# Mutating an antibody Fv against a DUF771 domain-containing protein

The target was a DUF771 domain-containing protein: MARGDFFLDKKEICNKLCISPEFFDLHFKKDPRLRVIEVKRKRKSWWETEKAKSVLTEIMYELSE

The starting Fv, numbered sequentially along each chain, was: VH: QVQLVQSGAEVKKPGASVKVSCKASGYTFTDRTINWVRQATGQGLEWMGWILTRSGLTGYAQKFQGRVTMTRNTSISTAYMELSSLRSEDTAVYYCARIKYFYNFIKEIYWGQGTTVTVSS VL: QSVLTQPPSVSAAPGQKVTISCSGSSSNIGAEAVSWYQQLPGTAPKLLIYDNSKRPSGIPDRFSGSKSGTSATLGITGLQTGDEADYYCGTLDESLNYDTVFGGGTKLTVL

All the structures and binding changes here were predicted by computer rather than measured.

## Design 1: heavy-chain D31→N

Let's begin in CDR-H1, where heavy-chain D31 rested against target Y61. Basically, D31→N pushed predicted binding upward, and this design became the running best.

The asparagine packed against target E65 and hydrogen-bonded to it, although CDR-H3 lost contacts with target D25 and H27. With target E58, E62 and E65 making this stretch acidic, a neutral hydrogen-bond donor probably suited it better than another negative charge.

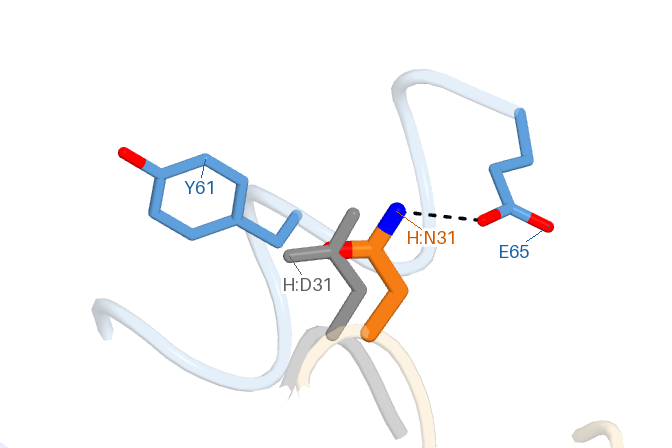
Heavy-chain D31→N near target Y61 and E65, with the old side chain gray, the new one orange and target residues blue. Only one of the repeated predictions is pictured each time, with dashes for its possible hydrogen bonds; the text goes by what most predictions agree on, which may be fewer bonds.

## Design 2: heavy-chain Y103→K

Over in CDR-H3, heavy-chain Y103 leaned on target L26. Y103→K versus the running best: equivalent in predicted binding, so the tyrosine stayed.

Lysine still reached target L26, and heavy-chain N104 gained hydrogen bonds to the backbone of target L26 and D31. Presumably lysine's hydrocarbon stem could stand in for the ring.

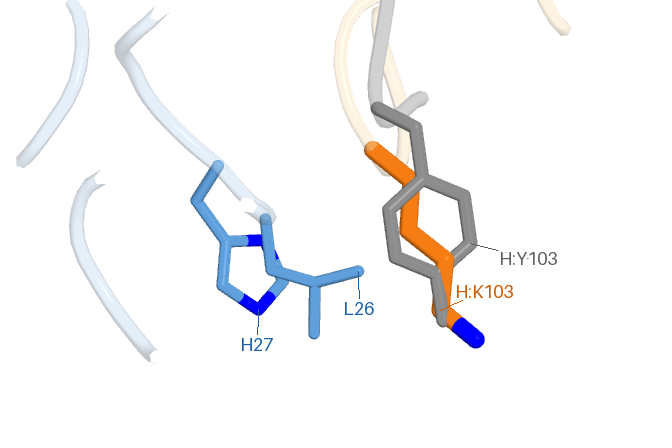
Heavy-chain Y103→K beside target L26 and H27.

## Design 3: heavy-chain Y103→H

The same tyrosine, lying against target L26, next became histidine. With Y103→H, modelled binding came out about equal to the running best, which remained design 1.

Histidine kept the packing and hydrogen-bonded to the backbone of target L26, while heavy-chain L52 lost touch with target R33. An added hydrogen bond, it seems, did not guarantee a net gain.

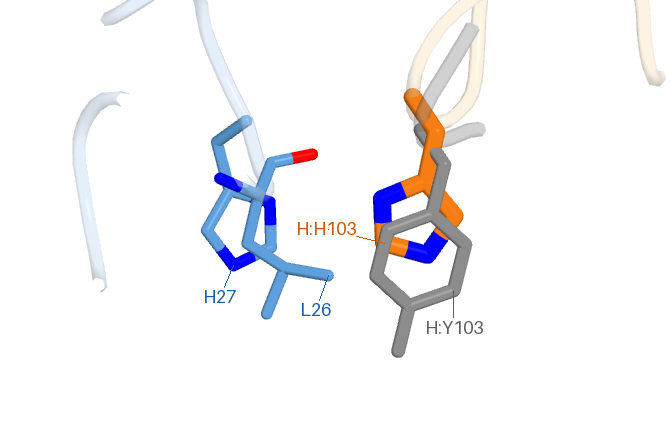
Heavy-chain Y103→H beside target L26 and H27.

## Design 4: heavy-chain T33→R/Y103→A

Heavy-chain T33, in CDR-H1, hydrogen-bonded to target R33 and E58, while heavy-chain Y103 touched target L26. Introducing T33→R/Y103→A sharply lowered predicted binding, and the pair was dropped.

The alanine still touched target L26. The arginine found a salt bridge with target D31, but gave up threonine's hydrogen bonds and sat near the positive charge of target R33. Heavy-chain N31 also lost its bond to target E65. Crowding and repulsion seemed plausible causes, though neither mutation was tested alone.

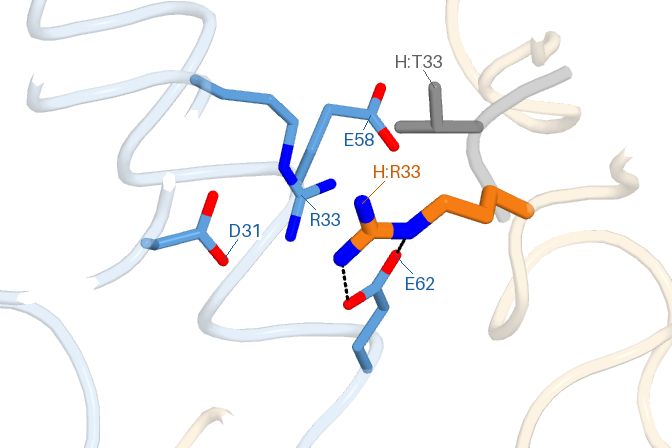
Heavy-chain T33→R among target D31, R33, E58 and E62.

## Design 5: heavy-chain L52→Y

Now to CDR-H2, where heavy-chain L52 nestled among target R33, S54, V55 and E58. The prediction was that L52→Y greatly weakened binding, so leucine stayed.

This complex could not be modelled reliably, so I have no new contacts to describe. My guess is that the large, rigid ring did not fit a space that suited leucine.

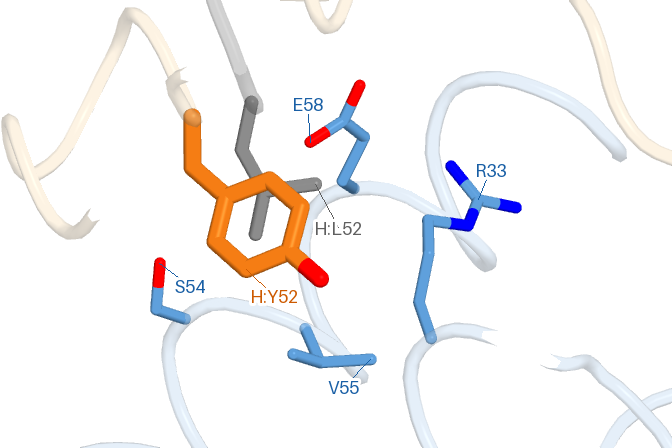
Heavy-chain L52→Y with target R33, S54, V55 and E58.

## Design 6: light-chain E32→N/A33→P

In CDR-L1, light-chain E32 formed a salt bridge with target R35, while light-chain A33 had no lasting target contact. Basically, E32→N/A33→P moved predicted binding neither up nor down, and the running best stood.

Asparagine hydrogen-bonded to target R35, proline stayed clear of the target, and heavy-chain F102 picked up target L26 and H27. These new contacts may have offset the lost charge pair.

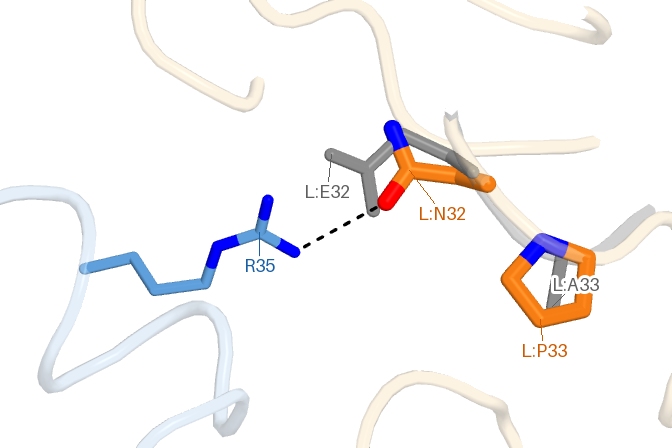
Light-chain E32→N/A33→P with target R35.

## Design 7: heavy-chain L57→M

Back in CDR-H2, heavy-chain L57 lay against target K51 and S54. With L57→M, computed binding came out stronger than for the running best, and the mutation was carried forward with heavy-chain D31→N.

Methionine kept those neighbours and also reached target V55, probably because its longer, flexible side chain could follow the helix surface. Elsewhere, heavy-chain R32 hydrogen-bonded to the backbone of target E62, and heavy-chain F102 settled against target L26 and H27.

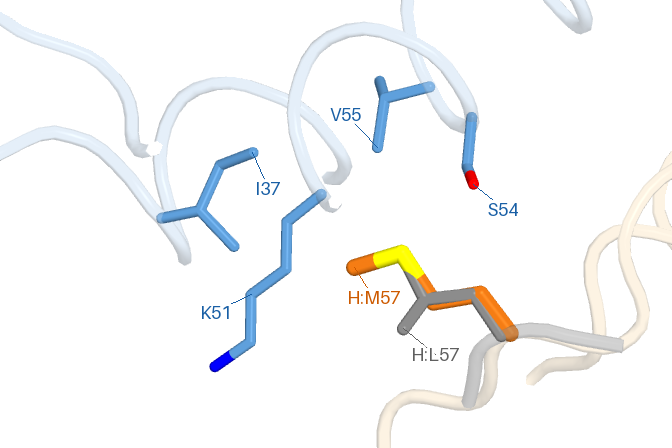
Heavy-chain L57→M with target I37, K51, S54 and V55.

## Design 8: heavy-chain Y103→K

By now, heavy-chain Y103 touched target L26 and K30 and shared a backbone-to-backbone hydrogen bond with target D31. Y103→K versus this running best: again equivalent in the prediction, and not kept.

Lysine packed only against target K30. Heavy-chain R32 lost its bond to target E62, and heavy-chain F102 left target H27. Apparently these particular contacts were dispensable.

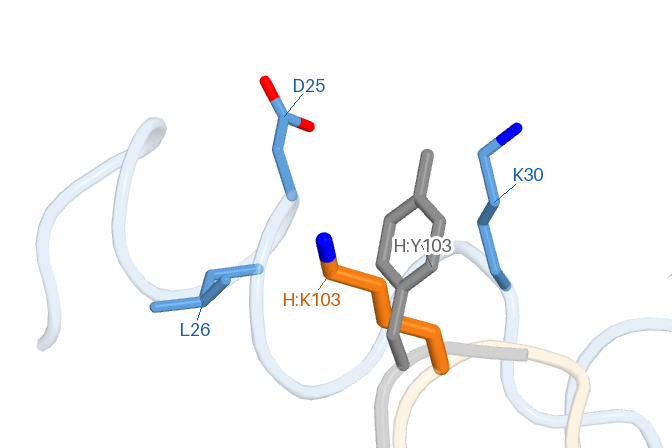
Heavy-chain Y103→K near target D25, L26 and K30.

## Design 9: heavy-chain W50→Y/T53→R

In CDR-H2, heavy-chain W50 covered target R33 and V36, and the backbone of heavy-chain T53 hydrogen-bonded to target E58. Introducing W50→Y/T53→R cut modelled binding steeply, so neither mutation went forward.

Those contacts survived, and tyrosine even bonded to the backbone of target R33. Elsewhere, heavy-chain N104 gained contacts while heavy-chain R32, S55 and F102 lost some, which hardly explains so large a drop. The smaller ring may have filled the space poorly, or the arginine may have disturbed the loop.

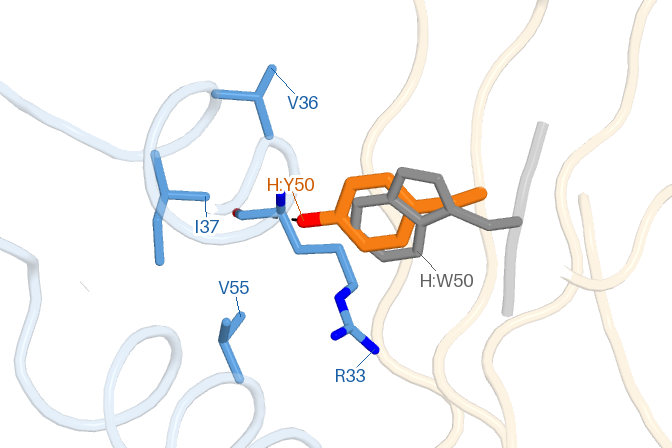
Heavy-chain W50→Y with target R33, V36, I37 and V55.

## Design 10: heavy-chain Y101→P/light-chain E32→V

Heavy-chain Y101, in CDR-H3, lay across target P32 and R33, while light-chain E32 paired with target R35. The prediction was that Y101→P/E32→V weakened binding severely, and design 7 remained the running best.

Proline touched target E62 instead, and valine made no stable contact, although light-chain Y98 gained a hydrogen bond to target R35. Heavy-chain F102 also came off target L26 and H27. Lost aromatic packing, a reshaped loop and the missing salt bridge could all have contributed.

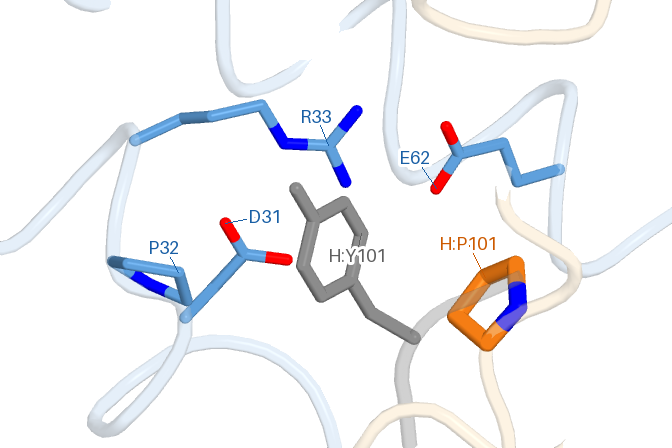
Heavy-chain Y101→P with target D31, P32, R33 and E62.

## Design 11: heavy-chain T33→V/F102→E

Recall that heavy-chain T33 hydrogen-bonded to target R33 and E58; heavy-chain F102, in CDR-H3, rested on target L26 and H27. With T33→V/F102→E, predicted binding came out far weaker than for the running best, and the pair was discarded.

Valine, shaped like threonine but lacking its hydroxyl, only grazed the target. Glutamate found no steady partner, though its loop neighbours took up target H27. Either the lost hydrogen bonds or the lost ring could have been responsible, or both.

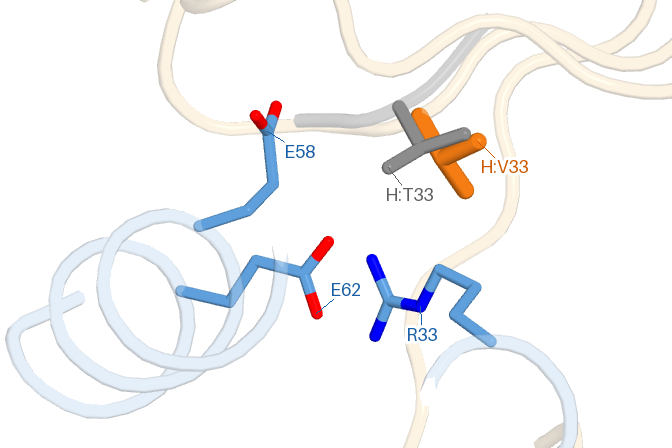
Heavy-chain T33→V with target R33, E58 and E62.

## Design 12: heavy-chain R32→F/I99→V

Heavy-chain R32, in CDR-H1, lay along target E62 and E65, hydrogen-bonding to the former's backbone and salt-bridging the latter. Heavy-chain I99, in CDR-H3, just brushed target E62. Basically, R32→F/I99→V pushed computed binding upward, giving a new running best.

Phenylalanine kept the packing without the polar bonds, and valine remained marginal. Heavy-chain K100 now touched target E62 and bonded to the backbone of target E65, while the backbone of heavy-chain Y101 bonded to target E62. Together, the mutations may have seated CDR-H3 better, outweighing the salt bridge.

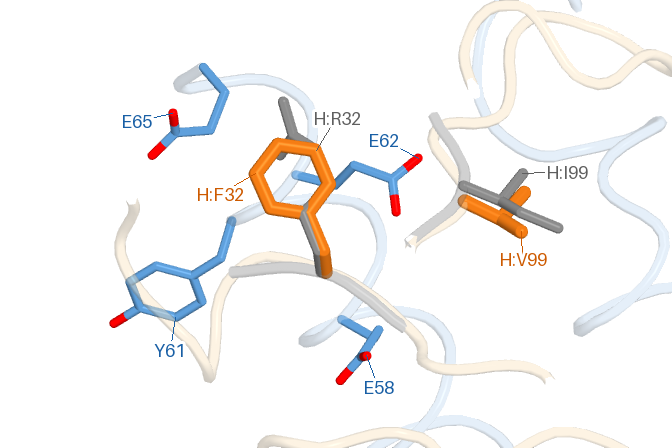
Heavy-chain R32→F/I99→V with target E58, Y61, E62 and E65.

## Design 13: heavy-chain N31→M/Y103→H

Heavy-chain N31 touched target Y61 and hydrogen-bonded to target E65, while heavy-chain Y103 contacted target L26, K30 and D31. N31→M/Y103→H versus the running best: predicted weaker, and not retained.

Methionine kept only target Y61, and heavy-chain K100 also lost its bond to target E65. Histidine still contacted the tyrosine's partners. Since Y103→H alone had been neutral, albeit in an earlier background, I suspect the lost bonds to target E65.

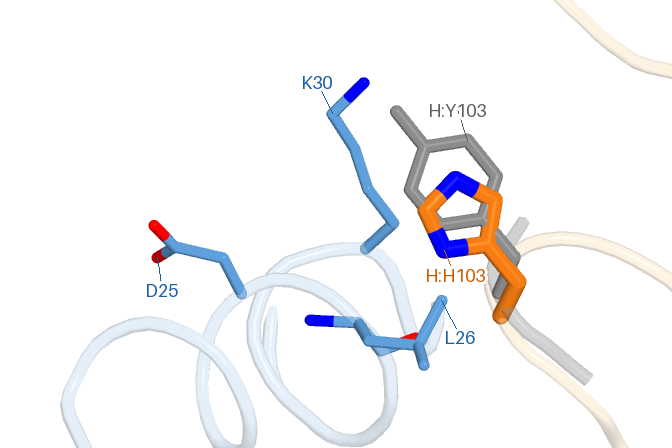
Heavy-chain Y103→H near target D25, L26 and K30.

## Design 14: heavy-chain V99→N

At the base of CDR-H3, heavy-chain V99 scarcely reached target E62. Introducing V99→N lowered predicted binding, so valine stayed.

Asparagine was just as peripheral. However, heavy-chain S55, K100 and F102 lost their packing against target S54, E62 and L26, respectively, even as heavy-chain N104 gained contacts. My reading is that a nonpolar residue here helped position the loop.

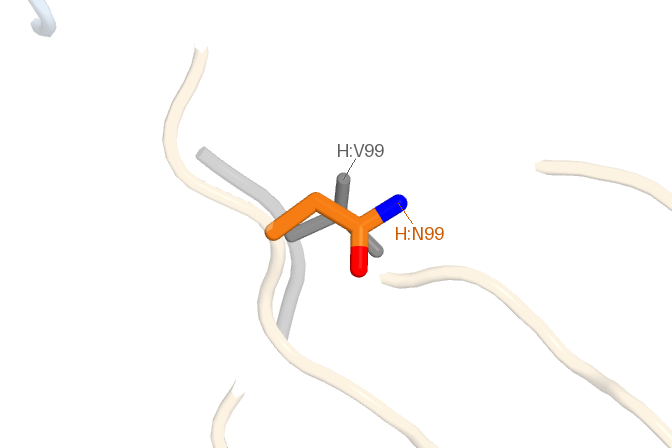
Heavy-chain V99→N, with no target residue close enough to be drawn.

## Design 15: heavy-chain Y103→G

Heavy-chain Y103, still contacting target L26, K30 and D31, now lost its side chain entirely. The prediction was that Y103→G left binding essentially unchanged, and the running best held.

Glycine only skimmed that patch, and heavy-chain N31 slipped off target Y61. Taken with the lysine and histidine results, this suggested that the tyrosine contributed little despite touching the target.

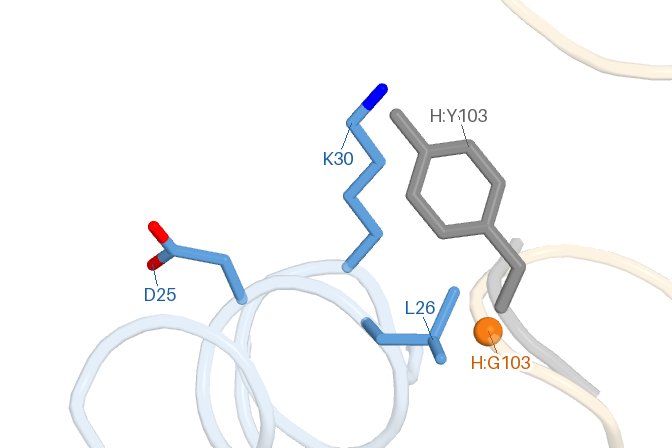
Heavy-chain Y103→G near target D25, L26 and K30.

## Design 16: heavy-chain F102→V/light-chain E32→N

Heavy-chain F102 sat against target L26 and H27, and light-chain E32 salt-bridged target R35. Basically, F102→V/E32→N pushed modelled binding downward, and both mutations were left behind.

Valine made no lasting contact, while asparagine hydrogen-bonded to target R35. That asparagine had been tolerated in design 6, which pointed toward the missing ring, though neither mutation was tried alone.

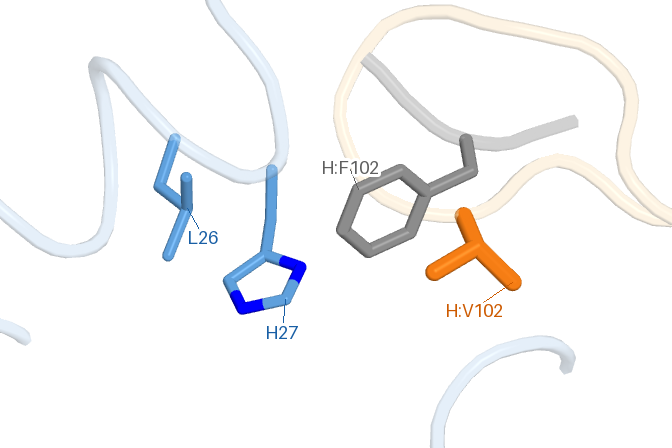
Heavy-chain F102→V with target L26 and H27.

## Design 17: light-chain E32→D

Here light-chain E32, the CDR-L1 partner of target R35, was shortened by one carbon. With E32→D, predicted binding came out about equal to the running best, so glutamate stayed.

Aspartate preserved the salt bridge, probably because the flexible arginine could accommodate either length.

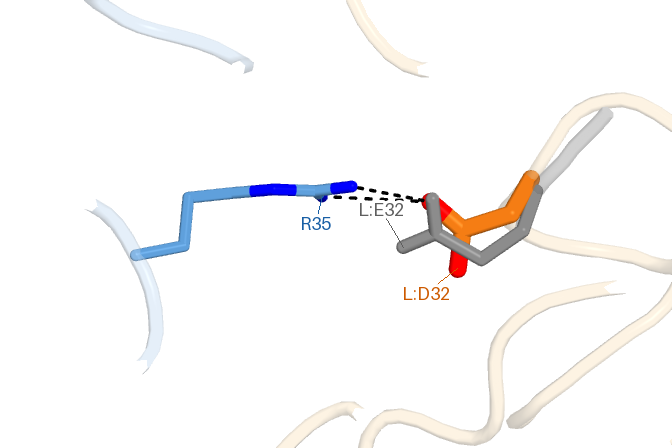
Light-chain E32→D with target R35.

## What the predictions favored

The overall best was design 12, carrying heavy-chain D31→N/R32→F/L57→M/I99→V. It was predicted to bind far more strongly than the start, with a confidently modelled interface.

Its sequence was: VH: QVQLVQSGAEVKKPGASVKVSCKASGYTFTNFTINWVRQATGQGLEWMGWILTRSGMTGYAQKFQGRVTMTRNTSISTAYMELSSLRSEDTAVYYCARVKYFYNFIKEIYWGQGTTVTVSS VL: QSVLTQPPSVSAAPGQKVTISCSGSSSNIGAEAVSWYQQLPGTAPKLLIYDNSKRPSGIPDRFSGSKSGTSATLGITGLQTGDEADYYCGTLDESLNYDTVFGGGTKLTVL

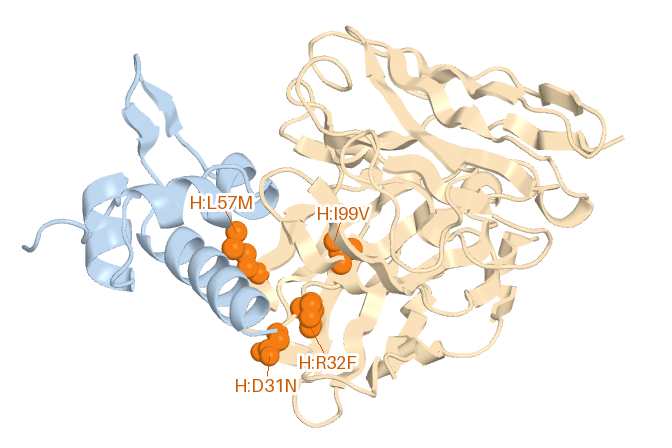
The final complex, with the target pale blue, the binder pale orange and side chains that differ from the start as orange spheres.

So what did this target want? Along its acidic stretch from E58 to E65, the predictions favored a neutral hydrogen-bond donor at heavy-chain 31, and phenylalanine at heavy-chain 32 paired with nonpolar valine at 99. They also favored keeping the small hydroxyl side chain of heavy-chain T33, which linked target R33 and E58.

Around target V36 and V55, they favored fitted hydrophobic packing from heavy-chain W50, L52 and M57. The best design also kept the rings of heavy-chain Y101, against target P32 and R33, and heavy-chain F102, against target L26 and H27. Bear in mind that the evidence for heavy-chain 32, 33, 50, 101 and 102 came only from paired mutations.

There was more freedom at heavy-chain 103, and light-chain 32 could meet target R35 with either acid, or perhaps asparagine. The clearest things to avoid, by these predictions, were a bulky tyrosine at heavy-chain 52 and a polar asparagine at heavy-chain 99. More tentatively, they argued against putting positive charge beside target R33, giving up the hydrogen bonds to target E58 and E65, or removing the rings at heavy-chain 101 and 102.